The target was the PGDYG protein from Roseateles asaccharophilus.

Target sequence: MSGPPVPLRFRARAEAGFVLSPAQYPALRRVRKRPVEVMVEPVLRPLQLQTPEGPLQLLPGDVILDDGDGRRWGMSRAQLMRRYDCLDPSGQRWRSRPLQAQALQPAQAFEVQLFLHQSALLQGQPDDWLLDYGDGSLGVVAGDVFALSYEILEESV

Starting antibody Fv, numbered sequentially along each chain: VH: QVQLQQSAAELARPGASVKMSCKASGYDVTSNSMHWVKQRPGQGLEWIGYILLVEGKAEYNQNFKDKTTLTADKSSSTAYMQLNSLTSEDSAVYYCARFRFRYGLDYWGQGTLVTVSA VL: DIVLTQSPASLAVSLGQRATISCRASESVVLFEISKMNWFQQTPGQPPKLLIYGASNLYSGVPARFSGSGSGTDFSLNIHPMEEDDTAMYFCQQSKNTPVTFGGGTKLEIK

All structures and binding changes were predicted by computation, not measured.

## Design 1

Light-chain Phe32Glu replaced a ring that packed against target Val40, Pro42, Val63 and Arg77. Predicted binding was reduced, and the substitution was discarded. No reliable pose emerged, possibly because a carboxylate suited this largely nonpolar patch poorly.

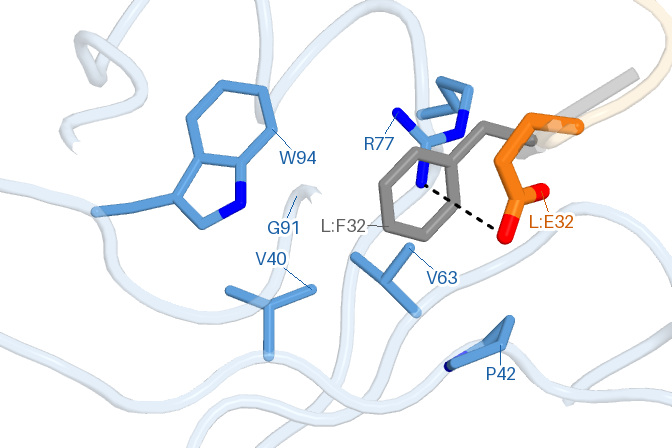
Light-chain Phe32Glu (old side chain gray, new orange) with target Val40, Pro42, Val63 and Arg77 (blue). The close-ups each come from a single predicted structure, whose polar contacts are dashed; some don't hold up in repeat predictions, and the text doesn't count them.

## Design 2

Heavy-chain Lys57Leu/Phe99Pro was combined with light-chain Glu33Asp. Lys57 lay near target Arg93, Phe99 rested on target Asp88 and Pro89, and Glu33 made only marginal contact. The variant was predicted to perform worse than the starting design. Its placement was uncertain; losing the ring may have mattered, but no substitution was isolated.

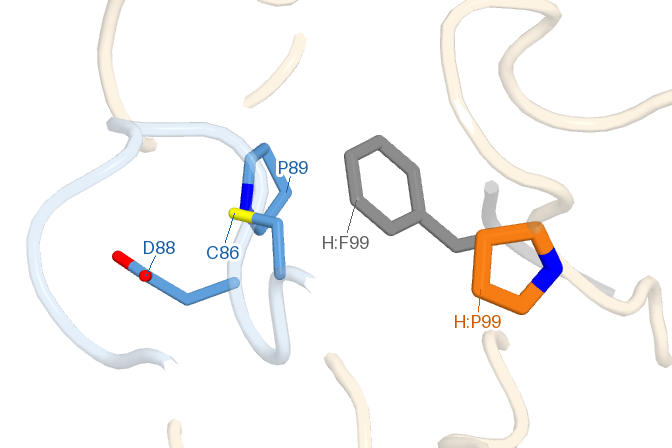
Heavy-chain Phe99Pro, overlaid on the earlier pose, with target Cys86, Asp88 and Pro89.

## Design 3

Heavy-chain Glu59Lys/Phe101Leu accompanied light-chain Ser95Asp. Glu59 formed a salt bridge with target Arg93, Phe101 contacted target Met81, Cys86 and Trp94, and Ser95 grazed target Pro89 and Ser90. The combination was harmful to modelled binding. No dependable pose resulted, and charge reversal beside Arg93 and reduced packing were both plausible causes.

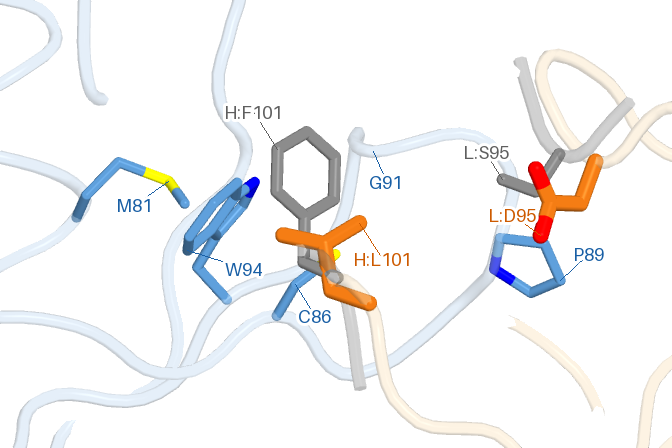
Heavy-chain Phe101Leu and light-chain Ser95Asp with target Met81, Cys86, Pro89 and Trp94.

## Design 4

Heavy-chain Ser33Trp/Phe101Lys/Arg102Leu altered a hydrogen bond to the target Leu87 backbone, the ring beside target Trp94 and a faint contact with target Met81, respectively. This binder was expected to bind less well than the starting design, which was retained. It could not be placed reliably, perhaps owing to crowding at position 33 or charge at 101.

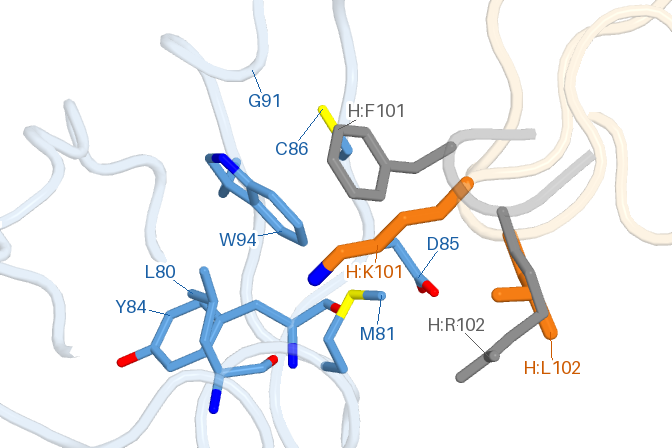
Heavy-chain Phe101Lys/Arg102Leu, overlaid on the earlier pose, with target Met81, Cys86 and Trp94.

## Design 5

Heavy-chain Arg102His changed only the residue that brushed target Met81. Predicted binding improved greatly, and the substitution was carried forward. Histidine also touched Met81 only lightly, while the light-chain Thr98 backbone gained a hydrogen bond to target Ser90. These small differences did not explain the size of the gain.

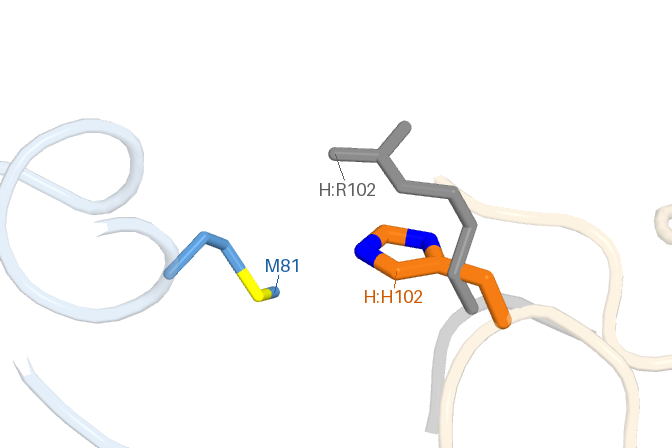
Heavy-chain Arg102His with target Met81.

## Design 6

Heavy-chain Glu55Asp was combined with light-chain Phe32Trp/Pro99Ser. Glu55 lay near target Glu37, Phe32 now contacted target Val40, Val63, Arg77, Met81 and Trp94, and Pro99 had no stable contact. The variant was predicted to outperform the best design so far, and all three substitutions were kept.

Trp32 additionally reached target Pro42, Leu80 and Gly91, with a backbone hydrogen bond to Arg77. Asp55 remained near the like-charged Glu37, and Ser99 stayed clear of the target. Heavy-chain Thr30 and Tyr50 gained hydrogen bonds to target Arg95 and Asp88, respectively, while light-chain Thr98 lost its contacts with target Pro89 and Ser90. The larger ring plausibly filled the nonpolar patch better, although its contribution was not isolated.

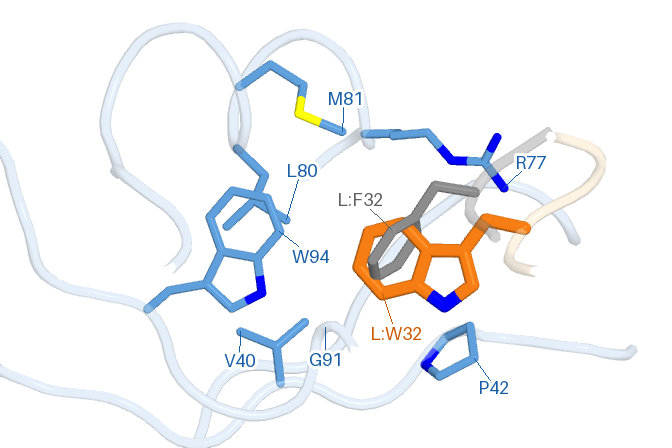
Light-chain Phe32Trp with target Val40, Pro42, Arg77, Leu80, Met81 and Trp94.

## Design 7

Heavy-chain Tyr50Arg replaced a residue that packed on target Asp88 and Pro89 and hydrogen-bonded to Asp88 and Arg93. It was very harmful to modelled binding and was rejected. Arginine formed a salt bridge with Asp88, but the ring's packing disappeared, as did the hydrogen bond from heavy-chain Ser31 to target Asp85. Charge pairing apparently could not replace the aromatic surface.

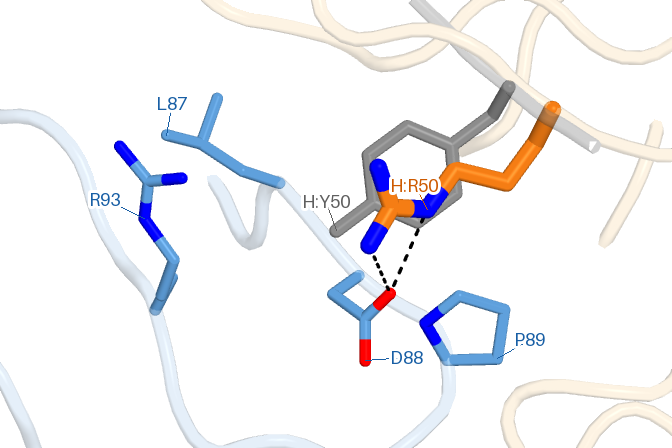
Heavy-chain Tyr50Arg with target Asp88, Pro89 and Arg93.

## Design 8

Heavy-chain Ser33Leu/Phe99Thr accompanied light-chain Ser95Ala. Ser33 hydrogen-bonded to the target Leu87 backbone, Phe99 covered target Cys86 through Pro89, and Ser95 grazed target Pro89. This binder was expected to bind far less well than the best design so far.

The pose shifted: Leu33 packed on target Leu87 through Pro89, Thr99 made no lasting contact, and Ala95 remained peripheral. Heavy-chain Ser31 lost target Asp85. New salt bridges elsewhere seemingly failed to offset the disrupted fit around this loop.

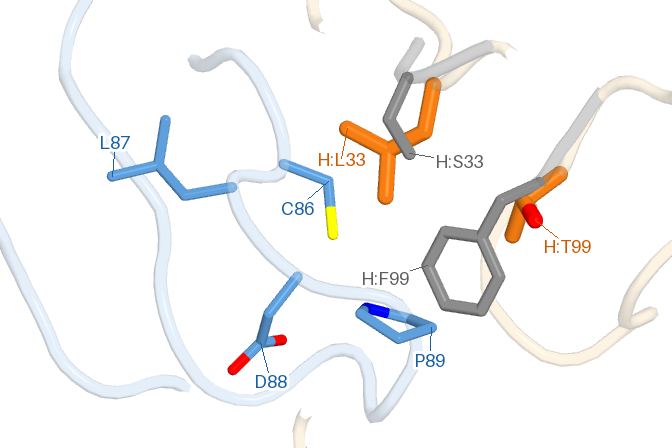
Heavy-chain Ser33Leu/Phe99Thr, with the old binder overlaid on the new pose, beside target Cys86 through Pro89.

## Design 9

Heavy-chain Tyr50Gln again replaced the ring against target Asp88 and Pro89. Predicted binding fell sharply, and tyrosine was retained. Glutamine scarcely reached either residue, and light-chain Leu31 and Thr98 lost packing on target Ser90 and Asp88, respectively. As with arginine, a flexible polar side chain appeared to be a poor substitute for the ring.

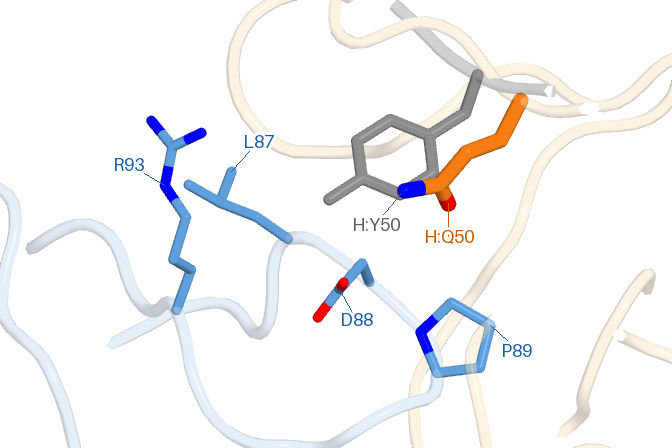
Heavy-chain Tyr50Gln with target Asp88, Pro89 and Arg93.

## Design 10

Heavy-chain Ser31Gly/Tyr50Ser was combined with light-chain Lys96Glu. Ser31 hydrogen-bonded to target Asp85, Tyr50 engaged target Asp88, Pro89 and Arg93, and Lys96 skimmed target Pro89 and Ser90. The variant was predicted to perform far worse than the best design so far. It lacked a reliable pose, consistent with the earlier costs of replacing Tyr50, although the other substitutions may have contributed.

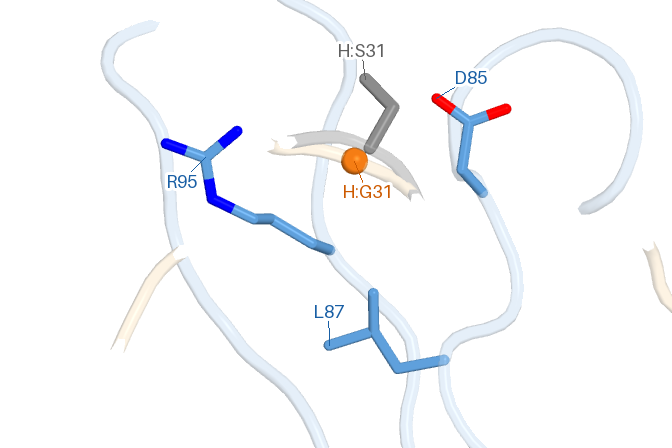
Heavy-chain Ser31Gly, overlaid on the earlier pose, with target Asp85, Leu87 and Arg95.

## Design 11

Heavy-chain Val54Gly removed a side chain in slight contact with target Arg95. It was beneficial to modelled binding and was carried forward. Glycine made no stable contact, and heavy-chain Tyr50 lost its hydrogen bond to target Arg93. The contacts did not explain the gain, though glycine may have eased the binder loop's conformation.

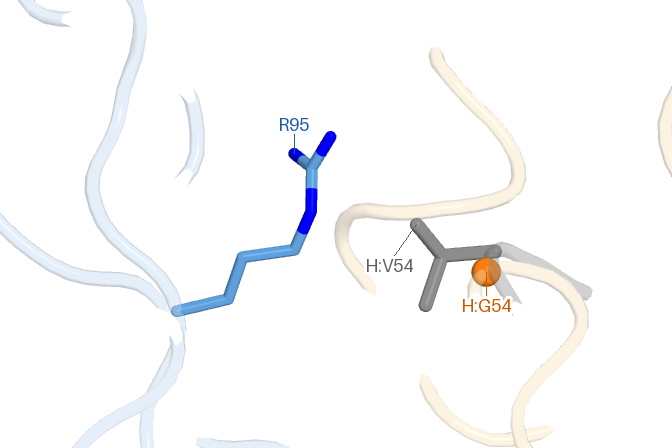
Heavy-chain Val54Gly with target Arg95.

## Design 12

Heavy-chain Phe99Arg replaced the ring covering target Cys86 through Pro89. This binder was expected to bind much more weakly than the best design so far. No credible pose was obtained. Together with the proline and threonine variants, this suggested a need for aromatic packing here, even with the acidic Asp88 nearby.

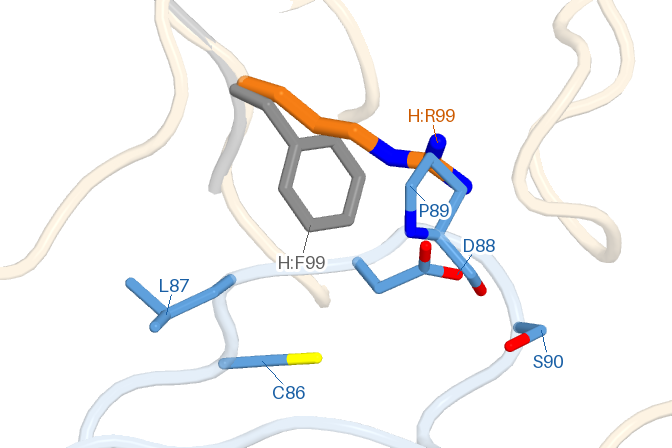
Heavy-chain Phe99Arg, overlaid on the earlier pose, with target Cys86 through Ser90.

## Design 13

Heavy-chain Leu52Asp changed a residue resting against target Leu87 and Arg93. Predicted binding was essentially unchanged, and leucine was retained. Asp52 still packed on Leu87 and, like heavy-chain Asp55, formed salt bridges with target Arg93 and Arg95. However, it lay near target Glu37, and heavy-chain Thr30 and Glu59 lost their bonds to Arg95 and Arg93, respectively. Gains and losses probably cancelled.

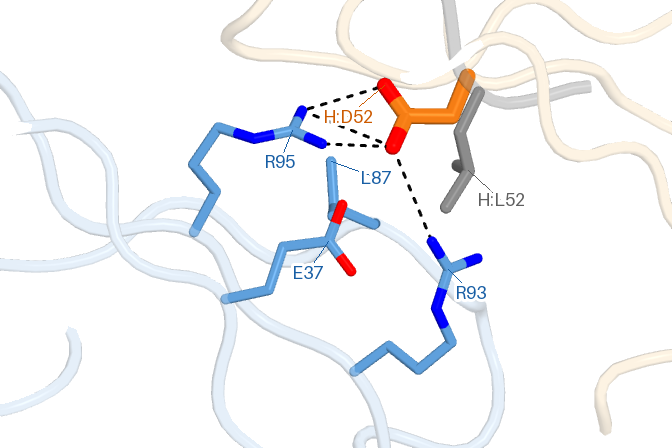
Heavy-chain Leu52Asp with target Glu37, Leu87, Arg93 and Arg95.

## Design 14

Light-chain Thr98His replaced a residue that packed against and hydrogen-bonded to target Asp88. The variant was predicted to perform far worse than the best design so far and was discarded. Histidine only grazed target Asp88, Pro89, Ser90 and Gln92, and heavy-chain Tyr50 also lost its hydrogen bond to Asp88. The bulkier side chain probably disturbed the network around that carboxylate.

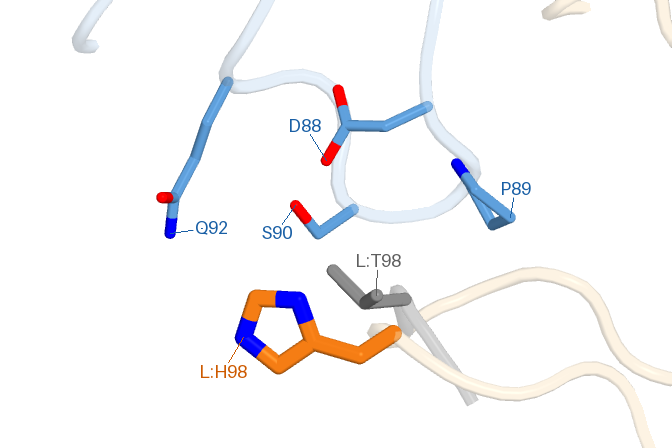
Light-chain Thr98His with target Asp88, Pro89, Ser90 and Gln92.

## Final design and target preferences

Design 11 was best overall, with far better predicted binding than the start. It carried heavy-chain Val54Gly/Glu55Asp/Arg102His and light-chain Phe32Trp/Pro99Ser.

Final sequence: VH: QVQLQQSAAELARPGASVKMSCKASGYDVTSNSMHWVKQRPGQGLEWIGYILLGDGKAEYNQNFKDKTTLTADKSSSTAYMQLNSLTSEDSAVYYCARFRFHYGLDYWGQGTLVTVSA VL: DIVLTQSPASLAVSLGQRATISCRASESVVLWEISKMNWFQQTPGQPPKLLIYGASNLYSGVPARFSGSGSGTDFSLNIHPMEEDDTAMYFCQQSKNTSVTFGGGTKLEIK

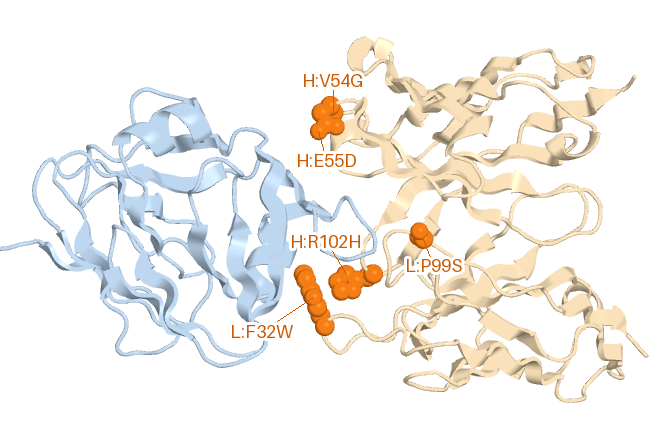
The final complex, with the target pale blue, the binder pale orange and substituted side chains as orange spheres.

The predictions favored aromatic heavy-chain Tyr50 and Phe99 against the target loop around Asp88 and Pro89, with small hydroxyl residues alongside: light-chain Thr98 for target Asp88, and heavy-chain Ser31 and Ser33 for target Asp85 and the Leu87 backbone. The target surface around Val40, Met81 and Trp94 appeared to suit large rings, namely light-chain Trp32 and heavy-chain Phe101. Support for Trp32, Phe101 and the serines came partly or wholly from combined substitutions.

At the periphery, the predictions preferred heavy-chain His102 to arginine and Gly54 to valine. Heavy-chain Glu59 paired with target Arg93, but additional acidity at heavy-chain position 52 brought no net benefit. The changes to avoid were exchanging interface rings for charged or smaller residues and enlarging light-chain Thr98 to histidine.